# Redesigning an antibody against a DUF721 protein, step by step

The target was a DUF721 domain-containing protein from a Deltaproteobacteria bacterium.

Target sequence: MTKKRYNISSVKPAYSIISEVMGSSPWIKDGMTLGAILNNWELIAGDNHKSLKPVELKNGKLLIQVPDSVWLNDVQYYKEDLRTKINQFLGSEIVKELKFYIK

Starting antibody Fv, numbered sequentially along each chain: VH: QVQLQQSGAELVKPGASVKLSCKASGYTGSFHFMQWVKQRPGQGLEWIGEIDLSTGYTNYNQKFKGKATLTVDTSSSTAYMQLSSLTSEDSAVYYCANHSRSDFYWGQGTTLTVSS VL: DVVMTQTPLSLPVSLGDQASISCRSSQSVVDSDGNTFVHWYLQKPGQSPKLLIYKVSDRASGVPDRFSGSGSGTDFTLKISRVEAEDLGVYFCSQRYNGQATFGGGTKLEIK

Predicted complex (target, then binder):
Amino acid sequence: MTKKRYNISSVKPAYSIISEVMGSSPWIKDGMTLGAILNNWELIAGDNHKSLKPVELKNGKLLIQVPDSVWLNDVQYYKEDLRTKINQFLGSEIVKELKFYIK
Amino acid sequence: QVQLQQSGAELVKPGASVKLSCKASGYTGSFHFMQWVKQRPGQGLEWIGEIDLSTGYTNYNQKFKGKATLTVDTSSSTAYMQLSSLTSEDSAVYYCANHSRSDFYWGQGTTLTVSS
Amino acid sequence: DVVMTQTPLSLPVSLGDQASISCRSSQSVVDSDGNTFVHWYLQKPGQSPKLLIYKVSDRASGVPDRFSGSGSGTDFTLKISRVEAEDLGVYFCSQRYNGQATFGGGTKLEIK
């Protein structure tokens, strides 16, 4: 079975729609931003999309569940790459920090 | 076990471009990023950048932006590095490497000689 | 840019000696979660580099226990308790911080 491969830079940013939300509540923006990330997670995370699970975005901090300690160790080396990939999709530096925990 | 097989030595003229390859096979762990590293004769190592083999995402050392272009053929697990506008400063051994499971796996290196 | 300054550039030894190699980073390379991605490699003549020490002090698979790493913040050390002939070559340190990586200039371990 051929894996899907995408150039993440060609995916149109979903964040431009979110920035138009009236009310400007940080909690509403965070929830919509998390939804955009989740809806496009395979494109953002590639082969890792089934093992890494975004669960909460609050004040620029994205919480991501990992399956075990091996994944926790590996992800730490690449966390800035992952943060950059997410923010490239969003079109701006929305995610300031990633935090990981084992489910 | 991860194995990285790099393309053969290249002899090229100044001003040309060259495309080096690195094919990954075997066990790769949890992350599929390919690192590229330059080593000039008798000198240290320079990190060029990296590419995510599954998405094509790239991250470059600023020094190598405009010099190196990283691409991937995901169906063959082959990473490529194109070096453009070659000068004698580009003569080096180029390594690909993969960091996974608290280890580093290195290709055998490709020697590039830029000579007029 | 993080600069890794490695000393000495050349380290002549007799077999059985202890050897000590230093790397100093130009700034702290400890990330916000407390990780320090400073690694050590050995490159034997005509070969690719090979990982010896992961994350300051963790020996890679198959690396003898005569190799040890230590350090924190900006100062990092690789020690070889009893040098053997197979240990000769060039040692490099590396760091990974904020999505970028740099290497030290190398230390050639050679026989007196």
């Amino acid at each position: 079975m051929t894996k899907k491969r995408y150039n993440i830079s060609s995916v149109k940013p979903a964040y431009s729609i979110i920035s138009e939300v009236m009310g400007s509540s940080p909690w509403i923006k965070d929830g919509m931003t998390l939804g955009a990330i989740l809806n496009n997670w395979e494109l953002i995370a590639g082969d890792n999309h089934k093992s890494l699970k975004p669960v909460e975005l609050k004040n620029g901090k994205l919480l991501i569940q990992v399956p075990d300690s091996v994944w926790l160790n590996d992800v730490q080396y690449y966390k800035e790459d992952l943060r950059t990939k997410i923010n490239q999709f969003l079109g701006s530096e929305i995610v300031k920090e990633l935090k990981f925990y084992i489910k | 076990q991860v194995q990285l097989q790099q393309s053969g030595a290249e002899l090229v003229k100044p001003g040309a471009s060259v495309k080096l390859s690195c094919k990954a096979s075997g066990y790769t762990g949890s992350f599929h990023f390919m690192q590229w590293v330059k080593q000039r004769p008798g000198q240290g190592l320079e990190w060029i950048g990296e590419i995510d083999l599954s998405t094509g995402y790239t991250n470059y050392n600023q020094k190598f932006k405009g010099k190196a272009t990283l691409t991937v053929d995901t169906s063959s697990s082959t990473a490529y590095m194109q070096l453009s506008s070659l000068t004698s400063e580009d003569s080096a051994v180029y390594y690909c490497a993969n960091h996974s499971r608290s280890d580093f796996y290195w290709g055998q290196g490709t020697t590039l000689t830029v000579s007029s | 840019d993080v600069v890794m300054t490695q000393t000495p550039l050349s380290l002549p030894v007799s077999l059985g000696d202890q050897a000590s190699i230093s790397c100093r980073s130009s700034q702290s390379v400890v990330d916000s979660d407390g990780n320090t991605f400073v690694h050590w490699y050995l490159q034997k003549p005509g070969q690719s580099p090979k990982l010896l020490i992961y994350k300051v002090s963790d020996r890679a698979s198959g690396v003898p226990d005569r190799f040890s790493g230590s350090g924190s913040g900006t100062d990092f050390t690789l020690k070889i308790s009893r040098v053997e002939a197979e240990d000769l070559g060039v040692y490099f340190c590396s760091q990974r911080y904020n999505g970028q990586a740099t290497f030290g200039g190398g230390t050639k371990l050679e026989i007196k």

Every structure and binding effect described here came from prediction rather than measurement.

## Step 1: Heavy F33Y and Y57K, light R96M

Introduced together, F to Y at heavy position 33, Y to K at heavy 57 and R to M at light 96 severely compromised predicted affinity. The variant could not be placed reliably on the target, so its contacts were unknown.

All three original residues had met target D81: the two heavy-chain rings rested against it, and light R96 formed a salt bridge. Disturbing that cluster may have been costly, but no single substitution could be blamed. The starting design remained the parent sequence.

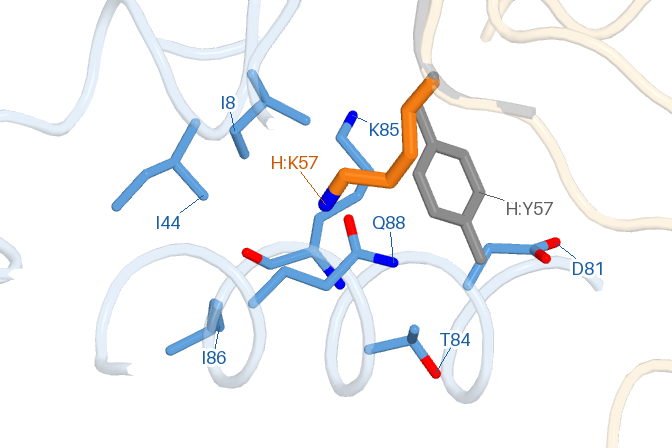
Heavy Y57K overlaid on the earlier pose near target D81, T84, K85 and Q88, with the old side chain gray, the new one orange and target residues blue. Each close-up shows one of several predicted models, with close polar atoms joined by dashes; some don't hold up in repeat predictions, and the text doesn't count them.

## Step 2: Heavy Y57W

What Y to W at heavy position 57 did to predicted binding was improve it. The tyrosine had lain against target D81, T84, K85 and Q88. Tryptophan kept the first three contacts and hydrogen-bonded to Q88.

Its broad ring and NH donor probably suited this stretch of helix, enough to outweigh losses elsewhere, including the hydrogen bond from heavy N59 to target D81. This variant became the parent sequence.

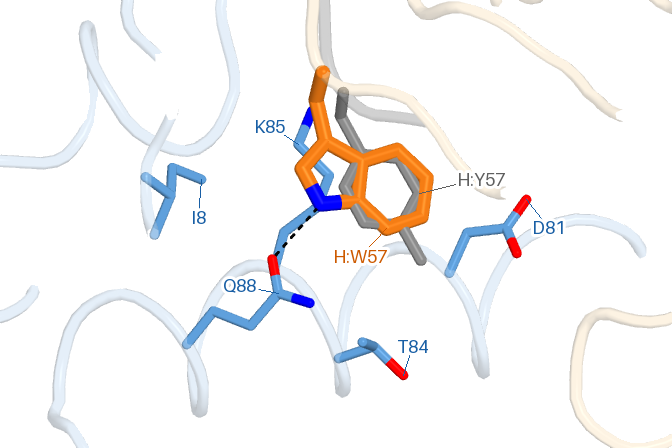
Heavy Y57W beside target D81, T84, K85 and Q88.

## Step 3: Heavy G29F, W57F and F104R

Against the parent sequence, a heavy chain with G to F at position 29, W to F at 57 and F to R at 104 was predicted to lose badly on binding. No dependable model of the complex emerged.

Phenylalanine could not have kept the hydrogen bond to target Q88, arginine put a charge where a ring had met target Y77, and heavy 29 gained bulk. Their separate effects were unresolved, and none was kept.

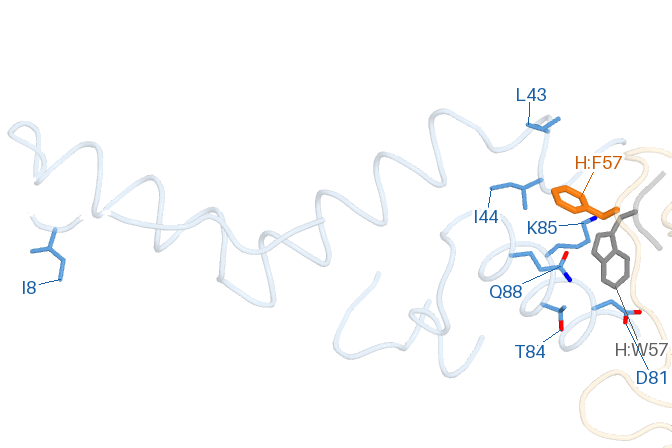
Heavy W57F with target D81, T84, K85 and Q88.

## Step 4: Heavy G29S

Changing G to S at heavy position 29 left predicted binding essentially unchanged. Glycine had made no lasting contact, whereas serine settled against target W71. That small addition apparently counted for little, and the parent sequence kept its glycine.

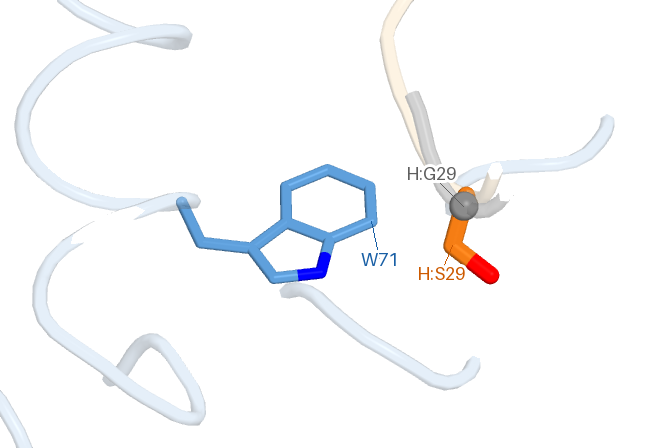
Heavy G29S next to target W71.

## Step 5: Heavy H99I

Introduced into the heavy chain, H to I at position 99 lowered predicted affinity. Both residues leaned on target Y77 and made a backbone hydrogen bond to target Y78. Heavy F104 lost touch with target Y77, but the contacts did not clearly explain the decline. Histidine stayed.

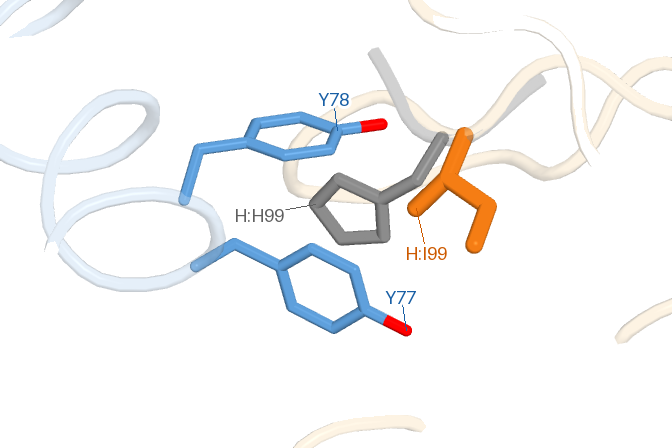
Heavy H99I with target Y77 and Y78.

## Step 6: Heavy Q35R

The effect of Q to R at heavy position 35 was to reduce predicted binding sharply. Glutamine had only grazed target Y78, and the variant had no trustworthy binding orientation. There may have been no room here for a longer, charged side chain. The substitution was dropped.

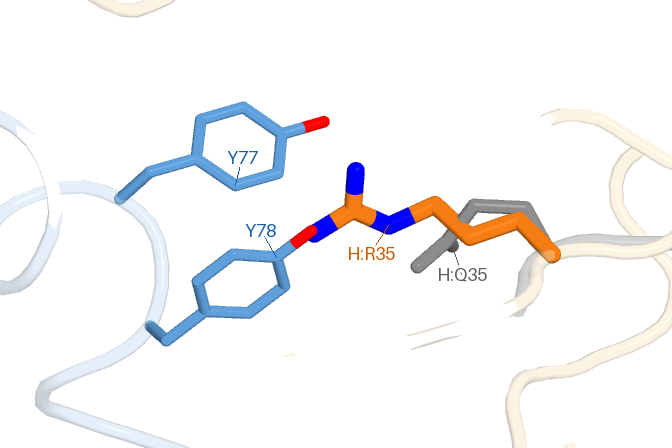
Heavy Q35R overlaid on the earlier pose, near target Y77 and Y78.

## Step 7: Light R96E

Against the parent sequence, R to E at light position 96 lost by a wide margin on predicted binding. Arginine had lain along target Y77 and formed a salt bridge with target D81, while glutamate held no stable contact. Hydrogen bonds from heavy H32 to target D47 and from heavy R101 to target D74 also disappeared.

Reversing the charge probably turned attraction to target D81 into repulsion, which new packing elsewhere did not offset. Arginine was retained.

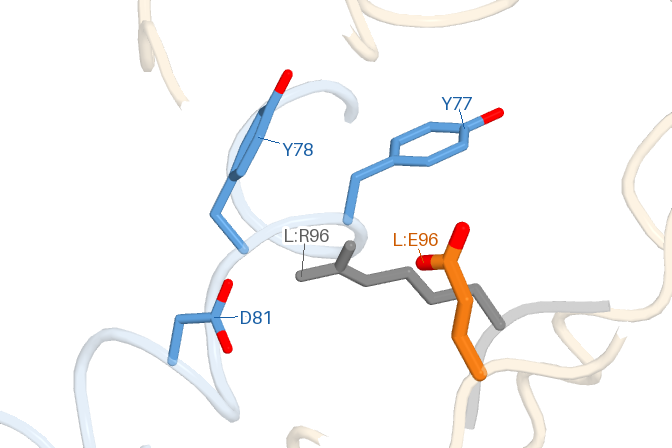
Light R96E with target Y77, Y78 and D81.

## Step 8: Light N98Y

Changing N to Y at light position 98 weakened predicted binding. Either side chain merely brushed target E80, so the ring bought no substantial contact. Elsewhere, heavy S30 gained a backbone hydrogen bond to target N48, and heavy F104 came away from target Y77. These changes offered no clear cause, and the parent sequence stood.

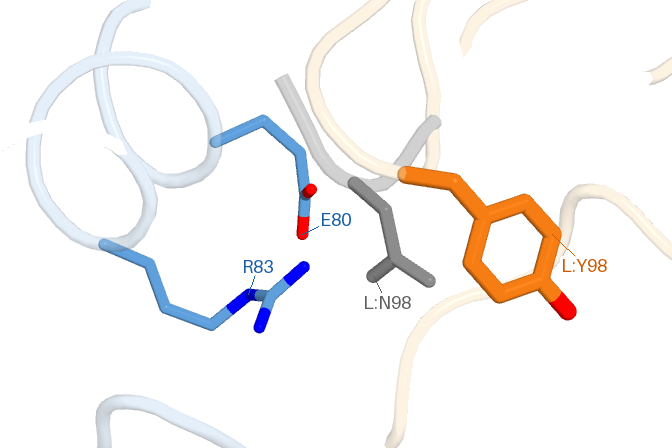
Light N98Y near target E80 and R83, with the old binder overlaid on the new pose.

## Step 9: Heavy F33W and T55G, light G99V

Introduced together, F to W at heavy position 33, T to G at heavy 55 and G to V at light 99 gave a far poorer predicted affinity. Tryptophan kept the contacts with target Y78 and D81 and reached K85, while valine pressed against target E80. Glycine gave up the threonine's faint contacts with target L43 through G46 and K85.

The antibody also shifted, and heavy H32 and S54 lost their hydrogen bonds to target D47. Added bulk may have nudged it away from that loop, though no substitution was isolated. All three were discarded.

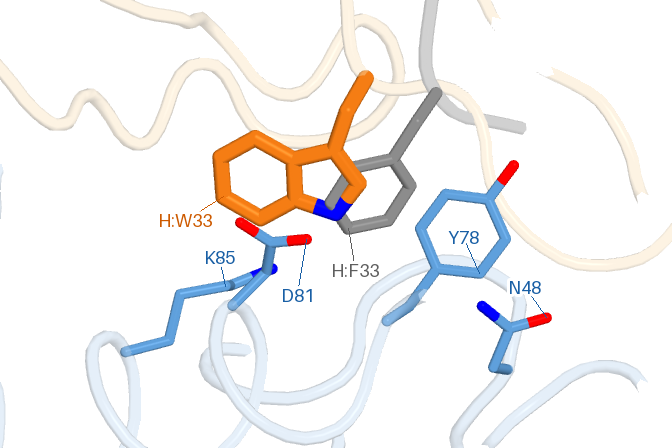
Heavy F33W among target N48, Y78, D81 and K85.

## Step 10: Heavy S102E, light D31S and S32T

What S to E at heavy position 102, D to S at light 31 and S to T at light 32 did to predicted binding was reduce it. Light 31 lost its salt bridge to target K79, and light D33 lost one to target K99. The threonine made only glancing contacts, and the glutamate sat near target N73 and the acidic D74.

Poorer charge matching was a plausible explanation for the set as a whole, which was not carried forward.

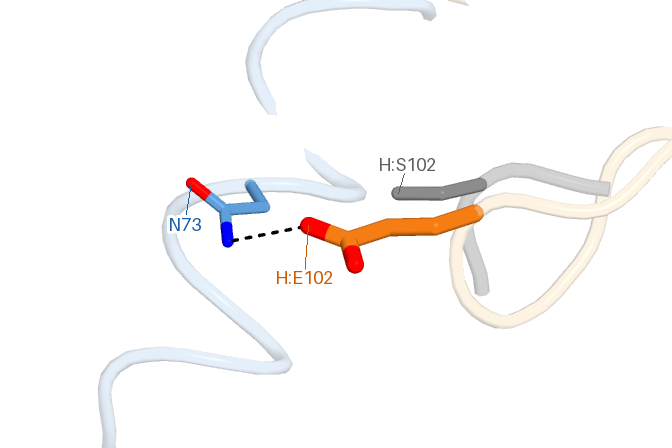
Heavy S102E near target N73.

## Step 11: Heavy F104I

Against the parent sequence, F to I at heavy position 104 was predicted to roughly tie on binding. Isoleucine lost the ring's contact with target Y77, while heavy S30 gained a backbone hydrogen bond to target N48.

The ring contact therefore seemed dispensable, making its loss a weak explanation for steps 5, 8 and 10. Phenylalanine remained in the parent sequence.

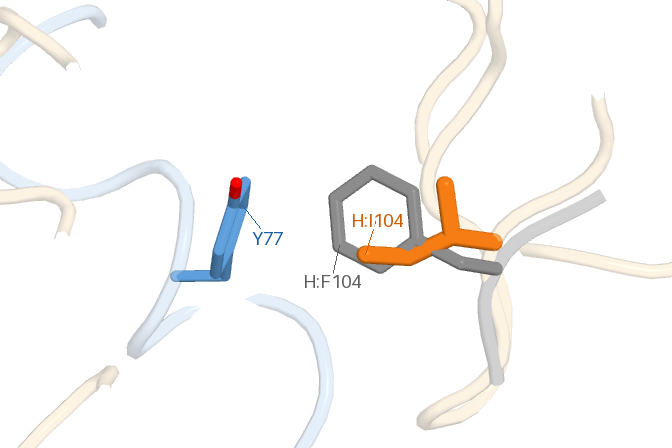
Heavy F104I beside target Y77.

## Step 12: Heavy E50V

Changing E to V at heavy position 50 greatly weakened predicted binding. Glutamate had sat close to the like-charged target D81. Valine removed that apparent conflict and touched target Y77, but the antibody moved and heavy S54 lost its hold on target G46 and D47.

The glutamate may have helped organize the binding site, so a nearby like charge was not enough to mark it as a liability. It stayed.

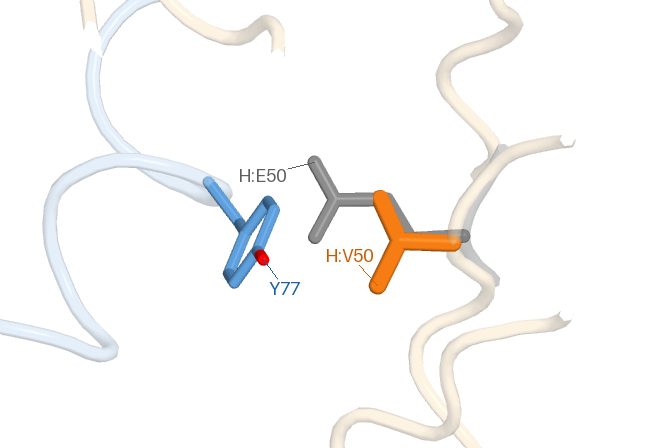
Heavy E50V near target Y77, with the old binder overlaid on the new pose.

## Step 13: Heavy F33Y

Introduced alone, F to Y at heavy position 33 improved predicted affinity. The ring still nestled against target Y78 and D81, and the new hydroxyl allowed a hydrogen bond to target K85. Adding a polar contact while preserving the packing probably explained the gain, and this variant became the parent sequence.

The same substitution had appeared in step 1, suggesting that heavy Y57K, light R96M or the combination had caused that decline.

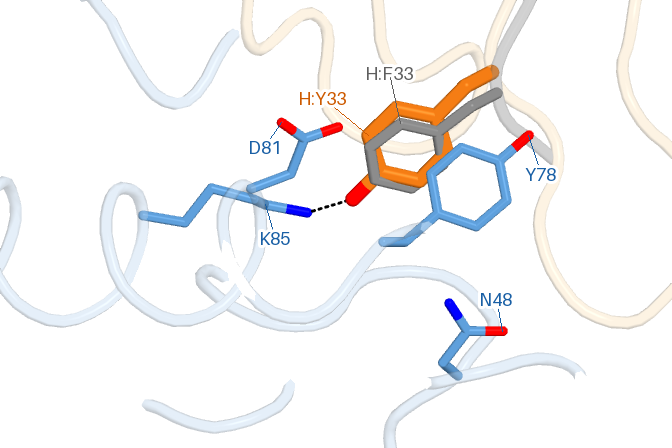
Heavy F33Y among target N48, Y78, D81 and K85.

## Step 14: Heavy W57Q

The effect of W to Q at heavy position 57 was a steep reduction in predicted binding. Glutamine still hydrogen-bonded to target Q88 and touched K85, but it no longer covered target D81 and T84.

Even the return of the hydrogen bond from heavy N59 to target D81 did not compensate. Tryptophan's value thus seemed to depend on its broad surface, and it was retained.

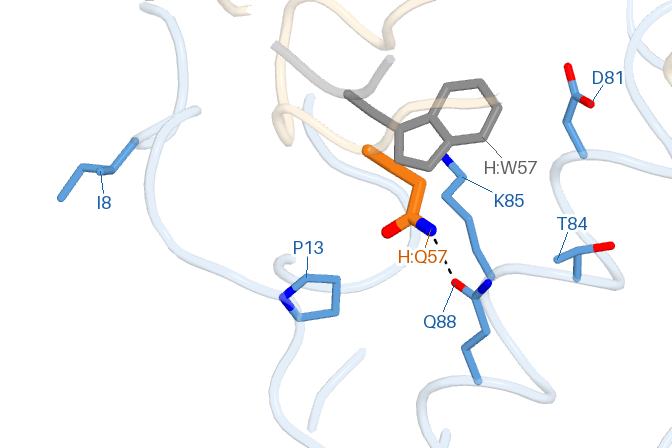
Heavy W57Q with target D81, T84, K85 and Q88.

## Step 15: Heavy S30G and S102G, light F37W

Against the parent sequence, S to G at heavy positions 30 and 102 together with F to W at light 37 won on predicted binding. Tryptophan kept the contacts with target Q76 and Y77 and extended to target N73, which also gained a hydrogen bond from light Y54. Both glycines only skimmed the target, and heavy 30 gave up its hydrogen bond to target D74.

Nearby, target K79 traded its salt bridge with light D31 for a hydrogen bond with light S32. The larger ring may have helped, as may the glycines' flexibility, but the credit could not be divided. All three were carried forward.

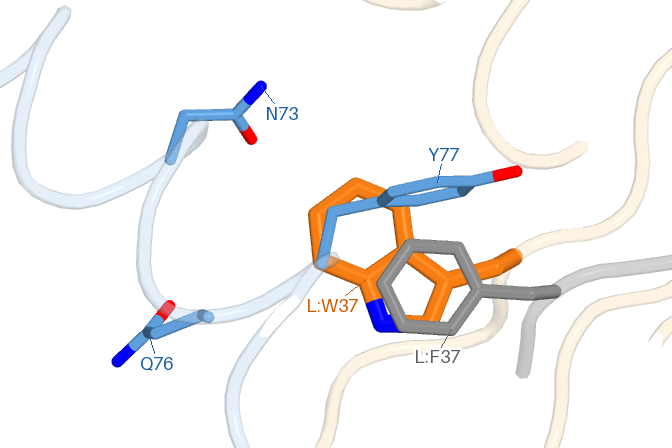
Light F37W beside target N73, Q76 and Y77.

## The resulting design

The best design came from step 15 and was predicted to bind far better than the starting antibody. It carried heavy S30G, F33Y, Y57W and S102G, plus light F37W.

Final sequence: VH: QVQLQQSGAELVKPGASVKLSCKASGYTGGFHYMQWVKQRPGQGLEWIGEIDLSTGWTNYNQKFKGKATLTVDTSSSTAYMQLSSLTSEDSAVYYCANHSRGDFYWGQGTTLTVSS VL: DVVMTQTPLSLPVSLGDQASISCRSSQSVVDSDGNTWVHWYLQKPGQSPKLLIYKVSDRASGVPDRFSGSGSGTDFTLKISRVEAEDLGVYFCSQRYNGQATFGGGTKLEIK

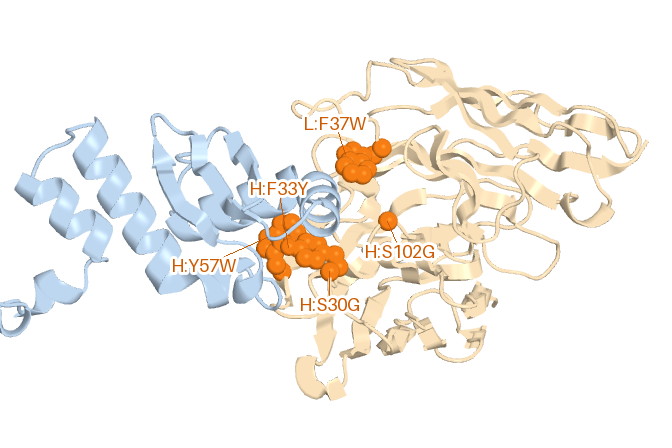
The whole final complex, with the target pale blue, the binder pale orange and side chains that differ from the start as orange spheres.

## What this target wanted from a binder

The predictions favored aromatic side chains along the target's helical surface from V70 to Q88, especially rings that could also form hydrogen bonds. The clearest cases were tryptophan at heavy 57, reaching target Q88, and tyrosine at heavy 33, reaching target K85. Heavy F31 supplied broad packing but was never varied, while light W37 was favored only in company with the two glycines.

Around those rings, the models favored a positive arginine at light 96 facing target D81, histidine at heavy 99, glutamine at heavy 35 and glutamate at heavy 50. Acidic heavy D52 and light D33 paired with target K85 and K79 respectively, and heavy H32 and S54 held the target loop at D47.

The changes to avoid, on these predictions, were reversing the charge at light 96, giving up the ring at heavy 57, and placing arginine at heavy 35, valine at heavy 50, isoleucine at heavy 99 or tyrosine at light 98. Extra contacts were no guarantee of a gain: both variants that shifted the antibody and loosened its hold on the target's D47 loop added packing, yet were predicted to bind far worse.